Designing a nanobody against RelE

A tyrosine on a short strand, with helices alongside, marks this site on the addiction module toxin RelE from Bacteroidota. All structures and binding effects here come from modelling interfaces and evaluating them by computer, not from measurement.

Target sequence: MSFNINYTPFFEKEFKKLYKKHRSLKDDLNKLINQLAENPQAGESIGNDCYKIRMSISSKGKGKSGGARIITHVKFVNEKVFLVSIYDKSDISTIAEEQILIRLQNIK

Starting nanobody: EVQLVESGGGVVQPGGSLRLSCAASGFTSSIRTMYWYRQAAGIERELIASISLLGLTLYVDSVKGRFTISRDNSENTMYLQMNSLRAEDTGLYYCAKSKDPYGSSINLRNKGNLVWGQGTLVTVSS

Modelled complex:
Amino acid sequence: MSFNINYTPFFEKEFKKLYKKHRSLKDDLNKLINQLAENPQAGESIGNDCYKIRMSISSKGKGKSGGARIITHVKFVNEKVFLVSIYDKSDISTIAEEQILIRLQNIK
Amino acid sequence: EVQLVESGGGVVQPGGSLRLSCAASGFTSSIRTMYWYRQAAGIERELIASISLLGLTLYVDSVKGRFTISRDNSENTMYLQMNSLRAEDTGLYYCAKSKDPYGSSINLRNKGNLVWGQGTLVTVSS
Repeated sequence: MSFNINYTPFFEKEFKKLYKKHRSLKDDLNKLINQLAENPQAGESIGNDCYKIRMSISSKGKGKSGGARIITHVKFVNEKVFLVSIYDKSDISTIAEEQILIRLQNIK
Repeated sequence: EVQLVESGGGVVQPGGSLRLSCAASGFTSSIRTMYWYRQAAGIERELIASISLLGLTLYVDSVKGRFTISRDNSENTMYLQMNSLRAEDTGLYYCAKSKDPYGSSINLRNKGNLVWGQGTLVTVSS
């Protein structure tokens, strides 16, 4: 593994809420974390060294519902990826940029 | 403030199994991600597995499929189930936690910010 994977208190709170609804979420995220350690820039760039990654929620079944979205922030010099936000696409379409910027202030 | 005590080490033949425990005491509410490290003779301590407060786990390639990390938050105890042990698994096994009560690194490479246990010896030999 080349990059350290971290998460913020904001991400932790959101993850706990979603995990209550989706029991597969822990296993789903573990798979993504292994991928991120080798490919820190995975997903769609959204500025500020942040990326939006799509992640299936395995326990949701095979319907047309969107899966989860994860917002990451990459600190290349420190070889770190921070998990900033996780949300269910069926609950909200996206997280506001202002909210992302607030969360980045706690990452040094 | 937090003390970590490992147990469960011993001598085992190749192919055998051991279960290590790490009991935490003191200010255990500050414990977030916990780690297992090992140190073979003449080598720096290496991370082998981690488990976050959320139950997110990471393993290094050399132990994937053979080792399982788990934790019991109500008992403030972390475990490492080691199966299919090999000679190269011989070493001192340390549990560790981050000194940062708010940071949650899953695969921390910087050892300077860790609180360490005393270590438990695992010897895999015939």

Numbering runs sequentially along each chain, not by an antibody scheme. Substitutions are always in the nanobody, and each mutant is compared with the reference, the best design so far.

What follows from S52L, where CDR2's Ser52 rests against target Tyr7?

Prediction: Computed binding goes down. No reliable pose emerges, perhaps because leucine needs more room than serine.

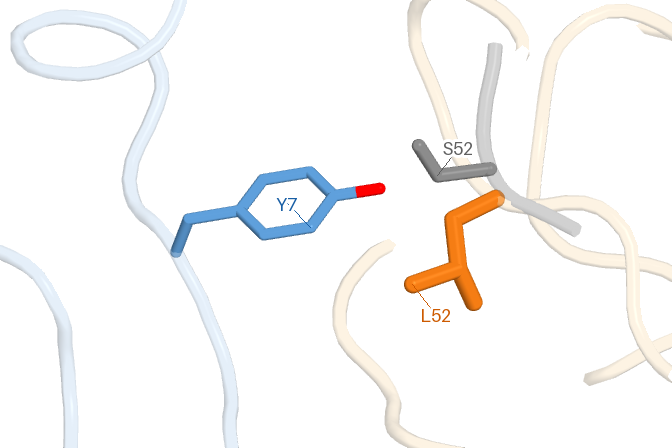
S52L beside target Tyr7, with the old side chain gray, the new one orange and target residues blue. These views use one predicted model apiece and draw its polar contacts as dashes; the text follows the consensus of the predictions, so the two can differ.

What does L56N do, given that CDR2's Leu56 contacts target Tyr7, Leu29 and Ile33?

Prediction: Computed binding goes down sharply, and the placement is uncertain. A polar amide probably suits this hydrophobic patch poorly.

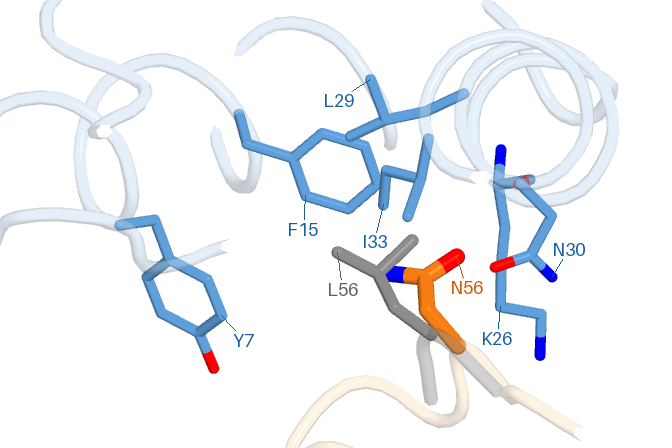
L56N overlaid on the reference pose, near target Tyr7, Leu29 and Ile33.

How does L53Q+L56S+L108F fare? Besides Leu56, it replaces Leu53, which grazes target Tyr7 and Glu12, and Leu108, which grazes target Asn4.

Prediction: It is very harmful, leaving no convincing pose. Another polar residue at 56 is a plausible cause, though the other substitutions may contribute.

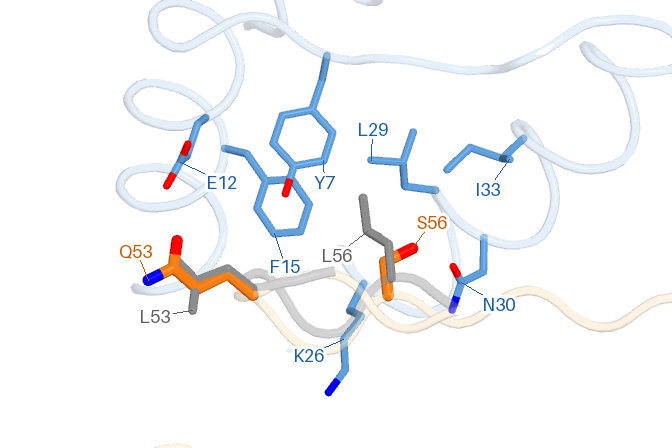
L56S and L53Q on the reference pose, with target Tyr7, Glu12 and Leu29.

What about L58Y+S104T+R109K? CDR2's Leu58 touches target Ile33. In CDR3, Ser104 touches target Tyr7, while Arg109 bonds to the target's Ser2 backbone and pairs with its Glu79.

Prediction: Computed binding goes up greatly, and this mutant becomes the reference. Tyr58 lies against target Asn34, Thr104 adds hydrogen bonds to the target's Tyr7 backbone, and Lys109 merely brushes target Ser2. Binder Ser105 and Asn107 gain hydrogen bonds to target Asn4. Closer pairing with the strand may outweigh the lost salt bridge, but no single substitution can take the credit.

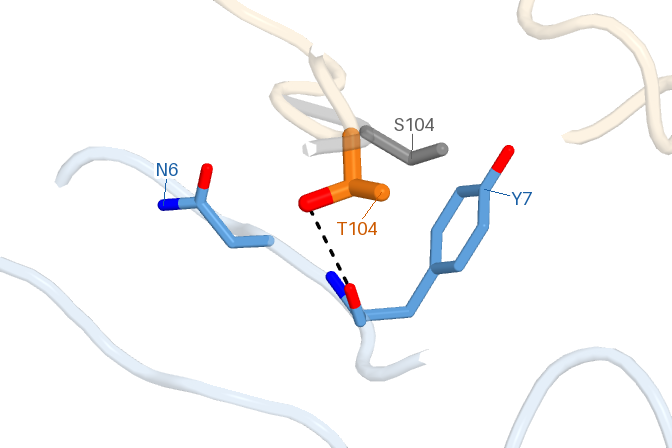
S104T beside target Asn6 and Tyr7.

What happens with R32H+S105T+N107W? CDR1's Arg32 bonds to target Tyr7 and Glu12, Ser105 to target Asn4 and Asn6, and Asn107 to target Phe3, Asn4 and Ile5.

Prediction: The combination is very harmful, and its pose is unresolved. Bulky tryptophan may disrupt the hydrogen bonds along the strand, and histidine may not sustain arginine's salt bridge.

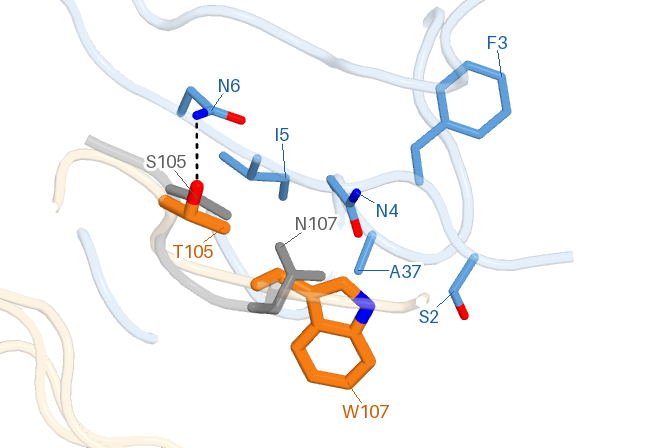
N107W and S105T along target residues Ser2 to Asn6.

What is the effect of I106P? CDR3's Ile106 pairs backbone to backbone with target Ile5 and nestles among target Ile5, Tyr7 and Ile33.

Prediction: Computed binding goes far down. Pro106 keeps only the Ile33 contact, and binder Thr57 loses its bonds to target Asn30. Proline lacks a backbone NH, which likely undermines strand pairing.

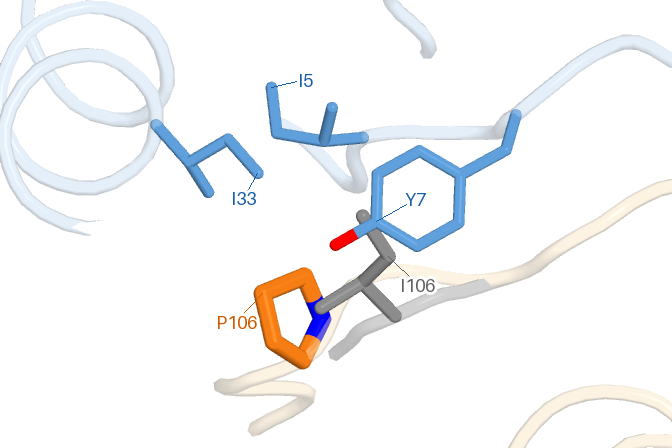
I106P among target Ile5, Tyr7 and Ile33.

Where does L54E lead, when CDR2's Leu54 touches target Tyr7, Glu12, Phe15 and Lys16?

Prediction: It is helpful and is carried into the new reference. Glu54 forms a salt bridge with target Lys16 and a backbone hydrogen bond to target Glu12. The pose shifts: binder Ser52 and Gly55 now bond to target Glu12 and Lys26 respectively, while Leu56 leaves target Ile33 and Thr57 leaves target Asn30. Charge pairing with the lysine plausibly drives the gain.

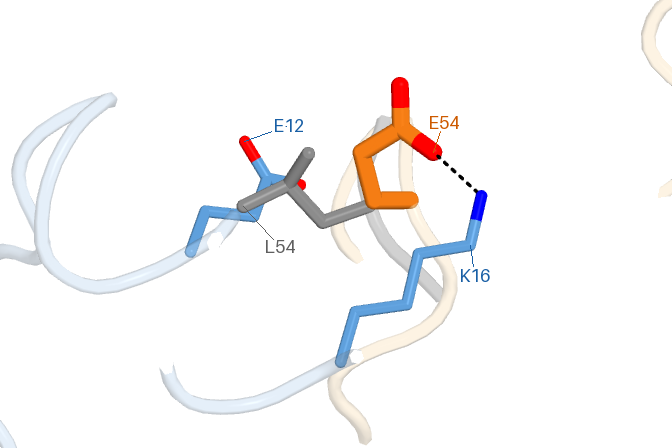
L54E with target Glu12 and Lys16, the old binder overlaid on the new pose.

What comes of T33V+Y58Q+I106M? CDR1's Thr33 hydrogen-bonds to target Tyr7, Tyr58 spans target Asn30, Ile33 and Asn34, and Ile106 sits against the strand.

Prediction: Computed binding goes down steeply. Val33 trades the hydrogen bond for packing, Gln58 loses target Asn30, and Met106 keeps its backbone bond but stops packing against target Ile5 and Ile33. Thinner packing is a likely reason.

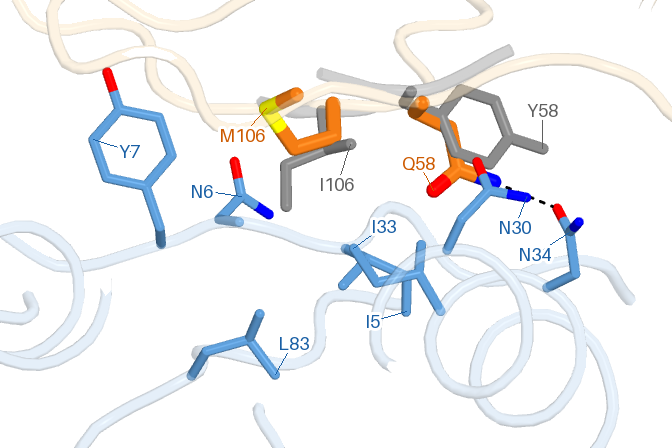
I106M and Y58Q near target Ile5, Tyr7, Ile33 and Asn34.

And E54R, which replaces the glutamate paired with target Lys16?

Prediction: It is very harmful, with no dependable pose. Arginine would be expected to repel the lysine that glutamate attracts.

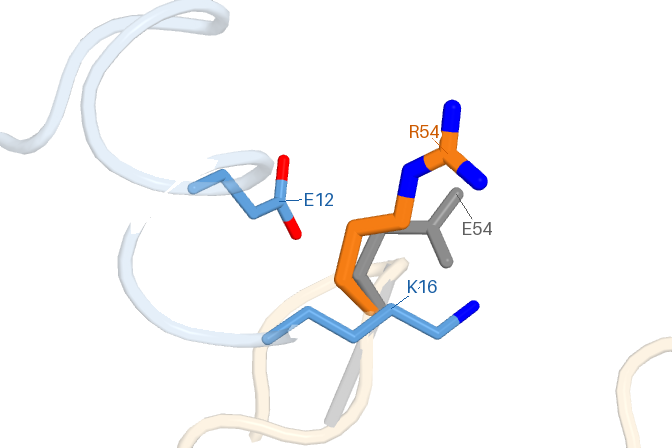
E54R on the reference pose, beside target Glu12 and Lys16.

How does E54G+I106P do, changing the partners of target Lys16 and Ile5?

Prediction: Computed binding goes down a long way, and the model cannot place the nanobody with confidence. The salt bridge and strand pairing probably both suffer.

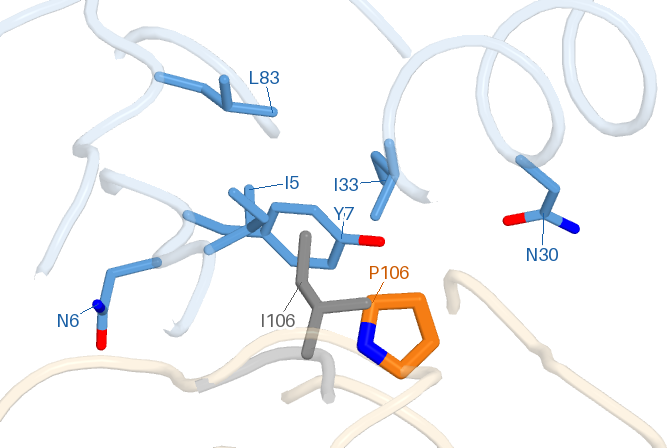
I106P near target Ile5, Tyr7 and Ile33.

What does R32L+S105R+I106L bring? Arg32 pairs with target Glu12, while Ser105 and Ile106 bond along target Asn4, Ile5 and Asn6.

Prediction: Together they are very harmful. The pose is uncertain, so the contacts cannot separate the effects of lost charge, added bulk and altered branching.

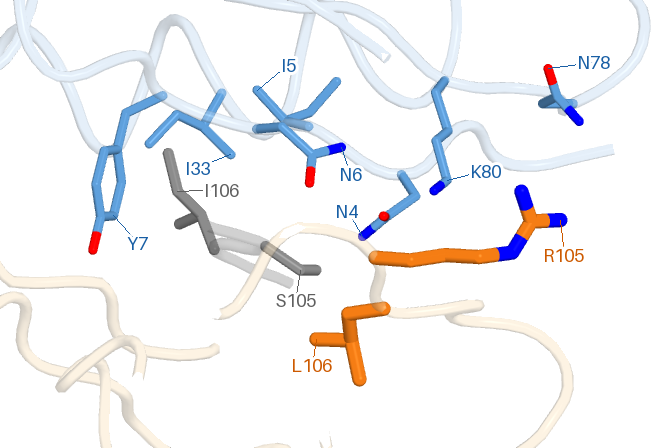
I106L and S105R on the reference pose, along target Asn4 to Tyr7.

What of L56Y, now that Leu56 lies against target Phe11 and Phe15?

Prediction: Computed binding goes down markedly, and no clear pose is found. Tyrosine may be too large or too polar for this spot on the helix.

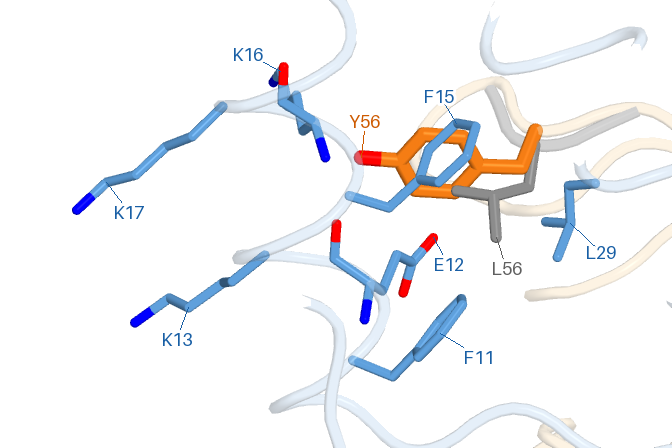
L56Y on the reference pose, near target Phe11 and Phe15.

What does G103F change, where CDR3's Gly103 only skims target Tyr7?

Prediction: It is very harmful. Phe103 reaches the target's Thr8, Pro9, Asn106 and Ile107, so the contacts do not explain the loss. The loop may need glycine's flexibility.

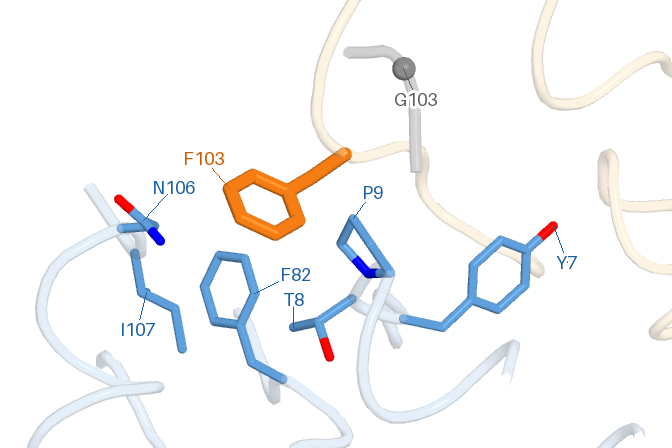
G103F near target Thr8, Pro9, Asn106 and Ile107, the old binder overlaid on the new pose.

How about Y58S+T104D? Tyr58 covers target Asn30, Ile33 and Asn34, and Thr104 bonds to target Asn6 and Tyr7.

Prediction: Computed binding goes down heavily, without a trustworthy pose. Serine likely covers too little of the helix, and aspartate may bury a charge against the strand.

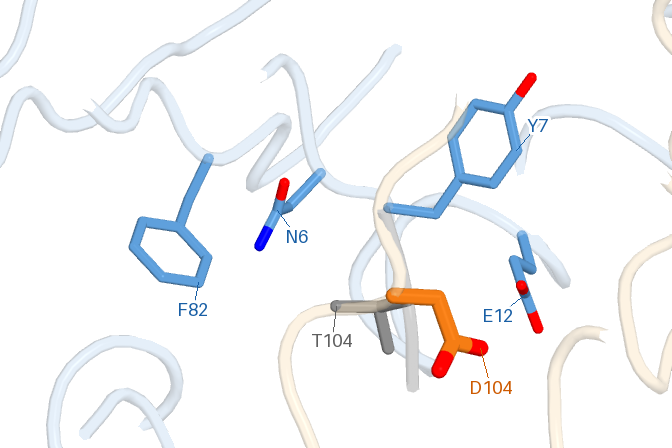
T104D near target Asn6, Tyr7 and Glu12.

What does Y58K do alone at that same helix contact?

Prediction: It is very harmful, and the placement is doubtful. A flexible, charged chain seems a poor substitute for a broad ring that also hydrogen-bonds to target Asn34.

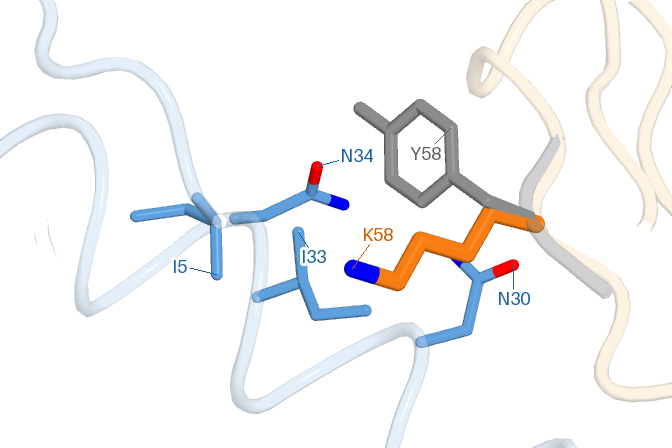
Y58K on the reference pose, facing target Asn30, Ile33 and Asn34.

And Y58A+L108Y, replacing that tyrosine and the leucine that grazes target Asn4?

Prediction: Computed binding again goes far down, with no settled pose. Loss of the ring would fit the other mutants at 58, although Tyr108 may contribute.

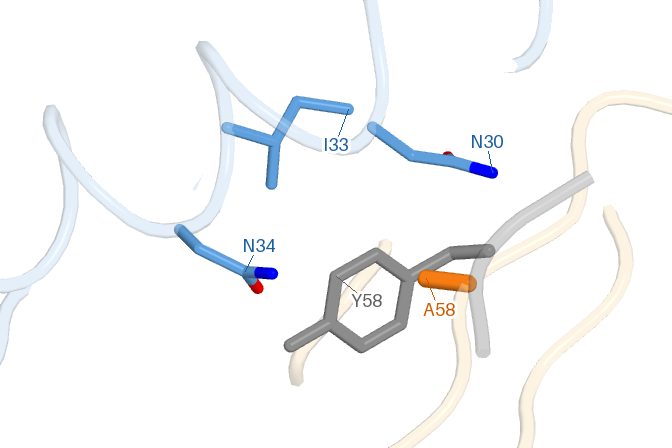
Y58A facing target Asn30, Ile33 and Asn34.

What results from T104S+I106P, at the residues whose backbones pair with target Tyr7 and Ile5?

Prediction: The pair is harmful. Ser104 retains only its backbone pairing. Pro106 keeps its packing this time but loses the bond to target Ile5, suggesting that packing alone cannot replace that bond.

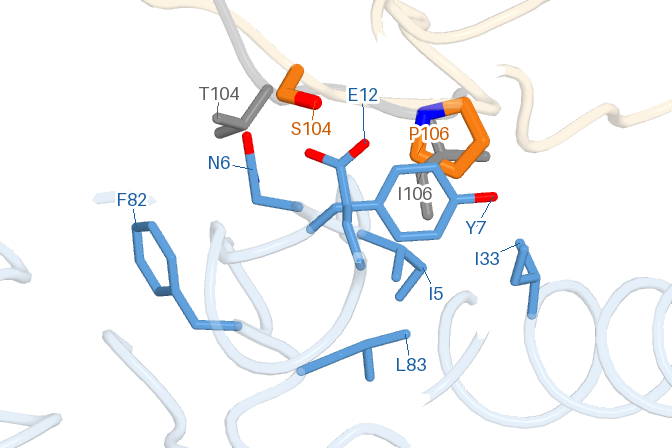
I106P and T104S near target Ile5, Tyr7 and Ile33.

How does T33I+L56I turn out? Thr33 hydrogen-bonds to target Tyr7, and Leu56 touches target Phe11 and Phe15.

Prediction: Computed binding goes up, making this mutant the reference. Ile33 of the binder rests on target Tyr7, and Ile56 contacts target Tyr7 and Glu12 as well as both phenylalanines. Fuller packing around the tyrosine may offset the loss of binder Arg32's salt bridge, though neither substitution is tested alone.

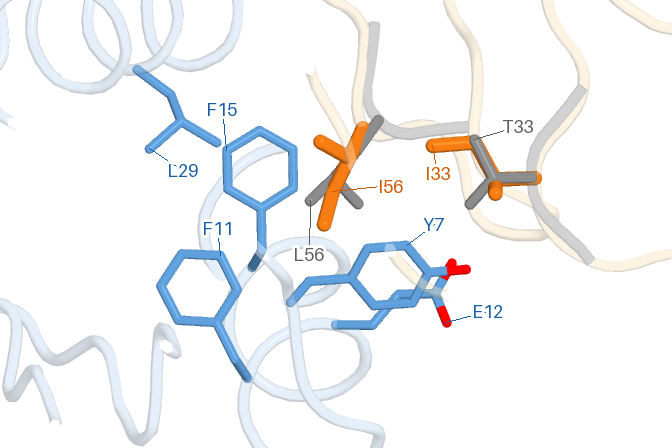
L56I and T33I with target Tyr7, Phe11, Glu12 and Phe15.

The best design overall carries T33I+L54E+L56I+L58Y+S104T+R109K, and its predicted binding is far better than that of the start.

Final nanobody: EVQLVESGGGVVQPGGSLRLSCAASGFTSSIRIMYWYRQAAGIERELIASISLEGITYYVDSVKGRFTISRDNSENTMYLQMNSLRAEDTGLYYCAKSKDPYGTSINLKNKGNLVWGQGTLVTVSS

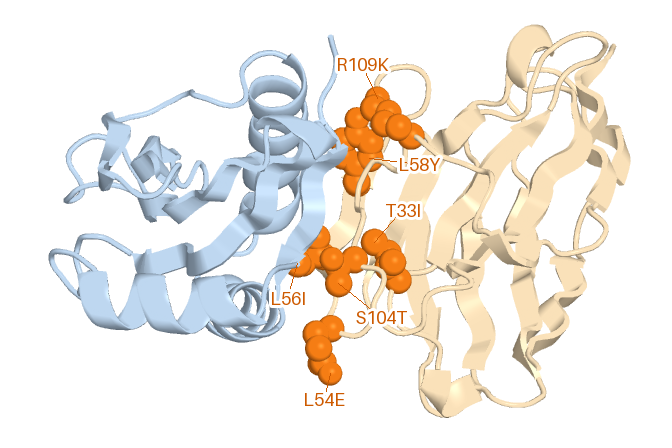
The final complex, target pale blue and binder pale orange, with side chains that differ from the start as orange spheres.

The predictions favor a binder that surrounds target Tyr7 and pairs with its strand. In CDR3, that means Thr104 and Ile106 bonding backbone to backbone, Ile106 packing against target Ile5 and Ile33, and small polar residues at 105 and 107. Against the helices, they favor an acid at binder position 54 for target Lys16, a branched aliphatic residue at 56 for target Phe11 and Phe15, and tyrosine at 58 across target Asn30, Ile33 and Asn34. Binder Ile33 and Ser52 complete the packing around the target's tyrosine. The predictions disfavor proline at 106, positive charge at 54 or 58, polar or aromatic residues at 56, and added bulk at 52 or 103.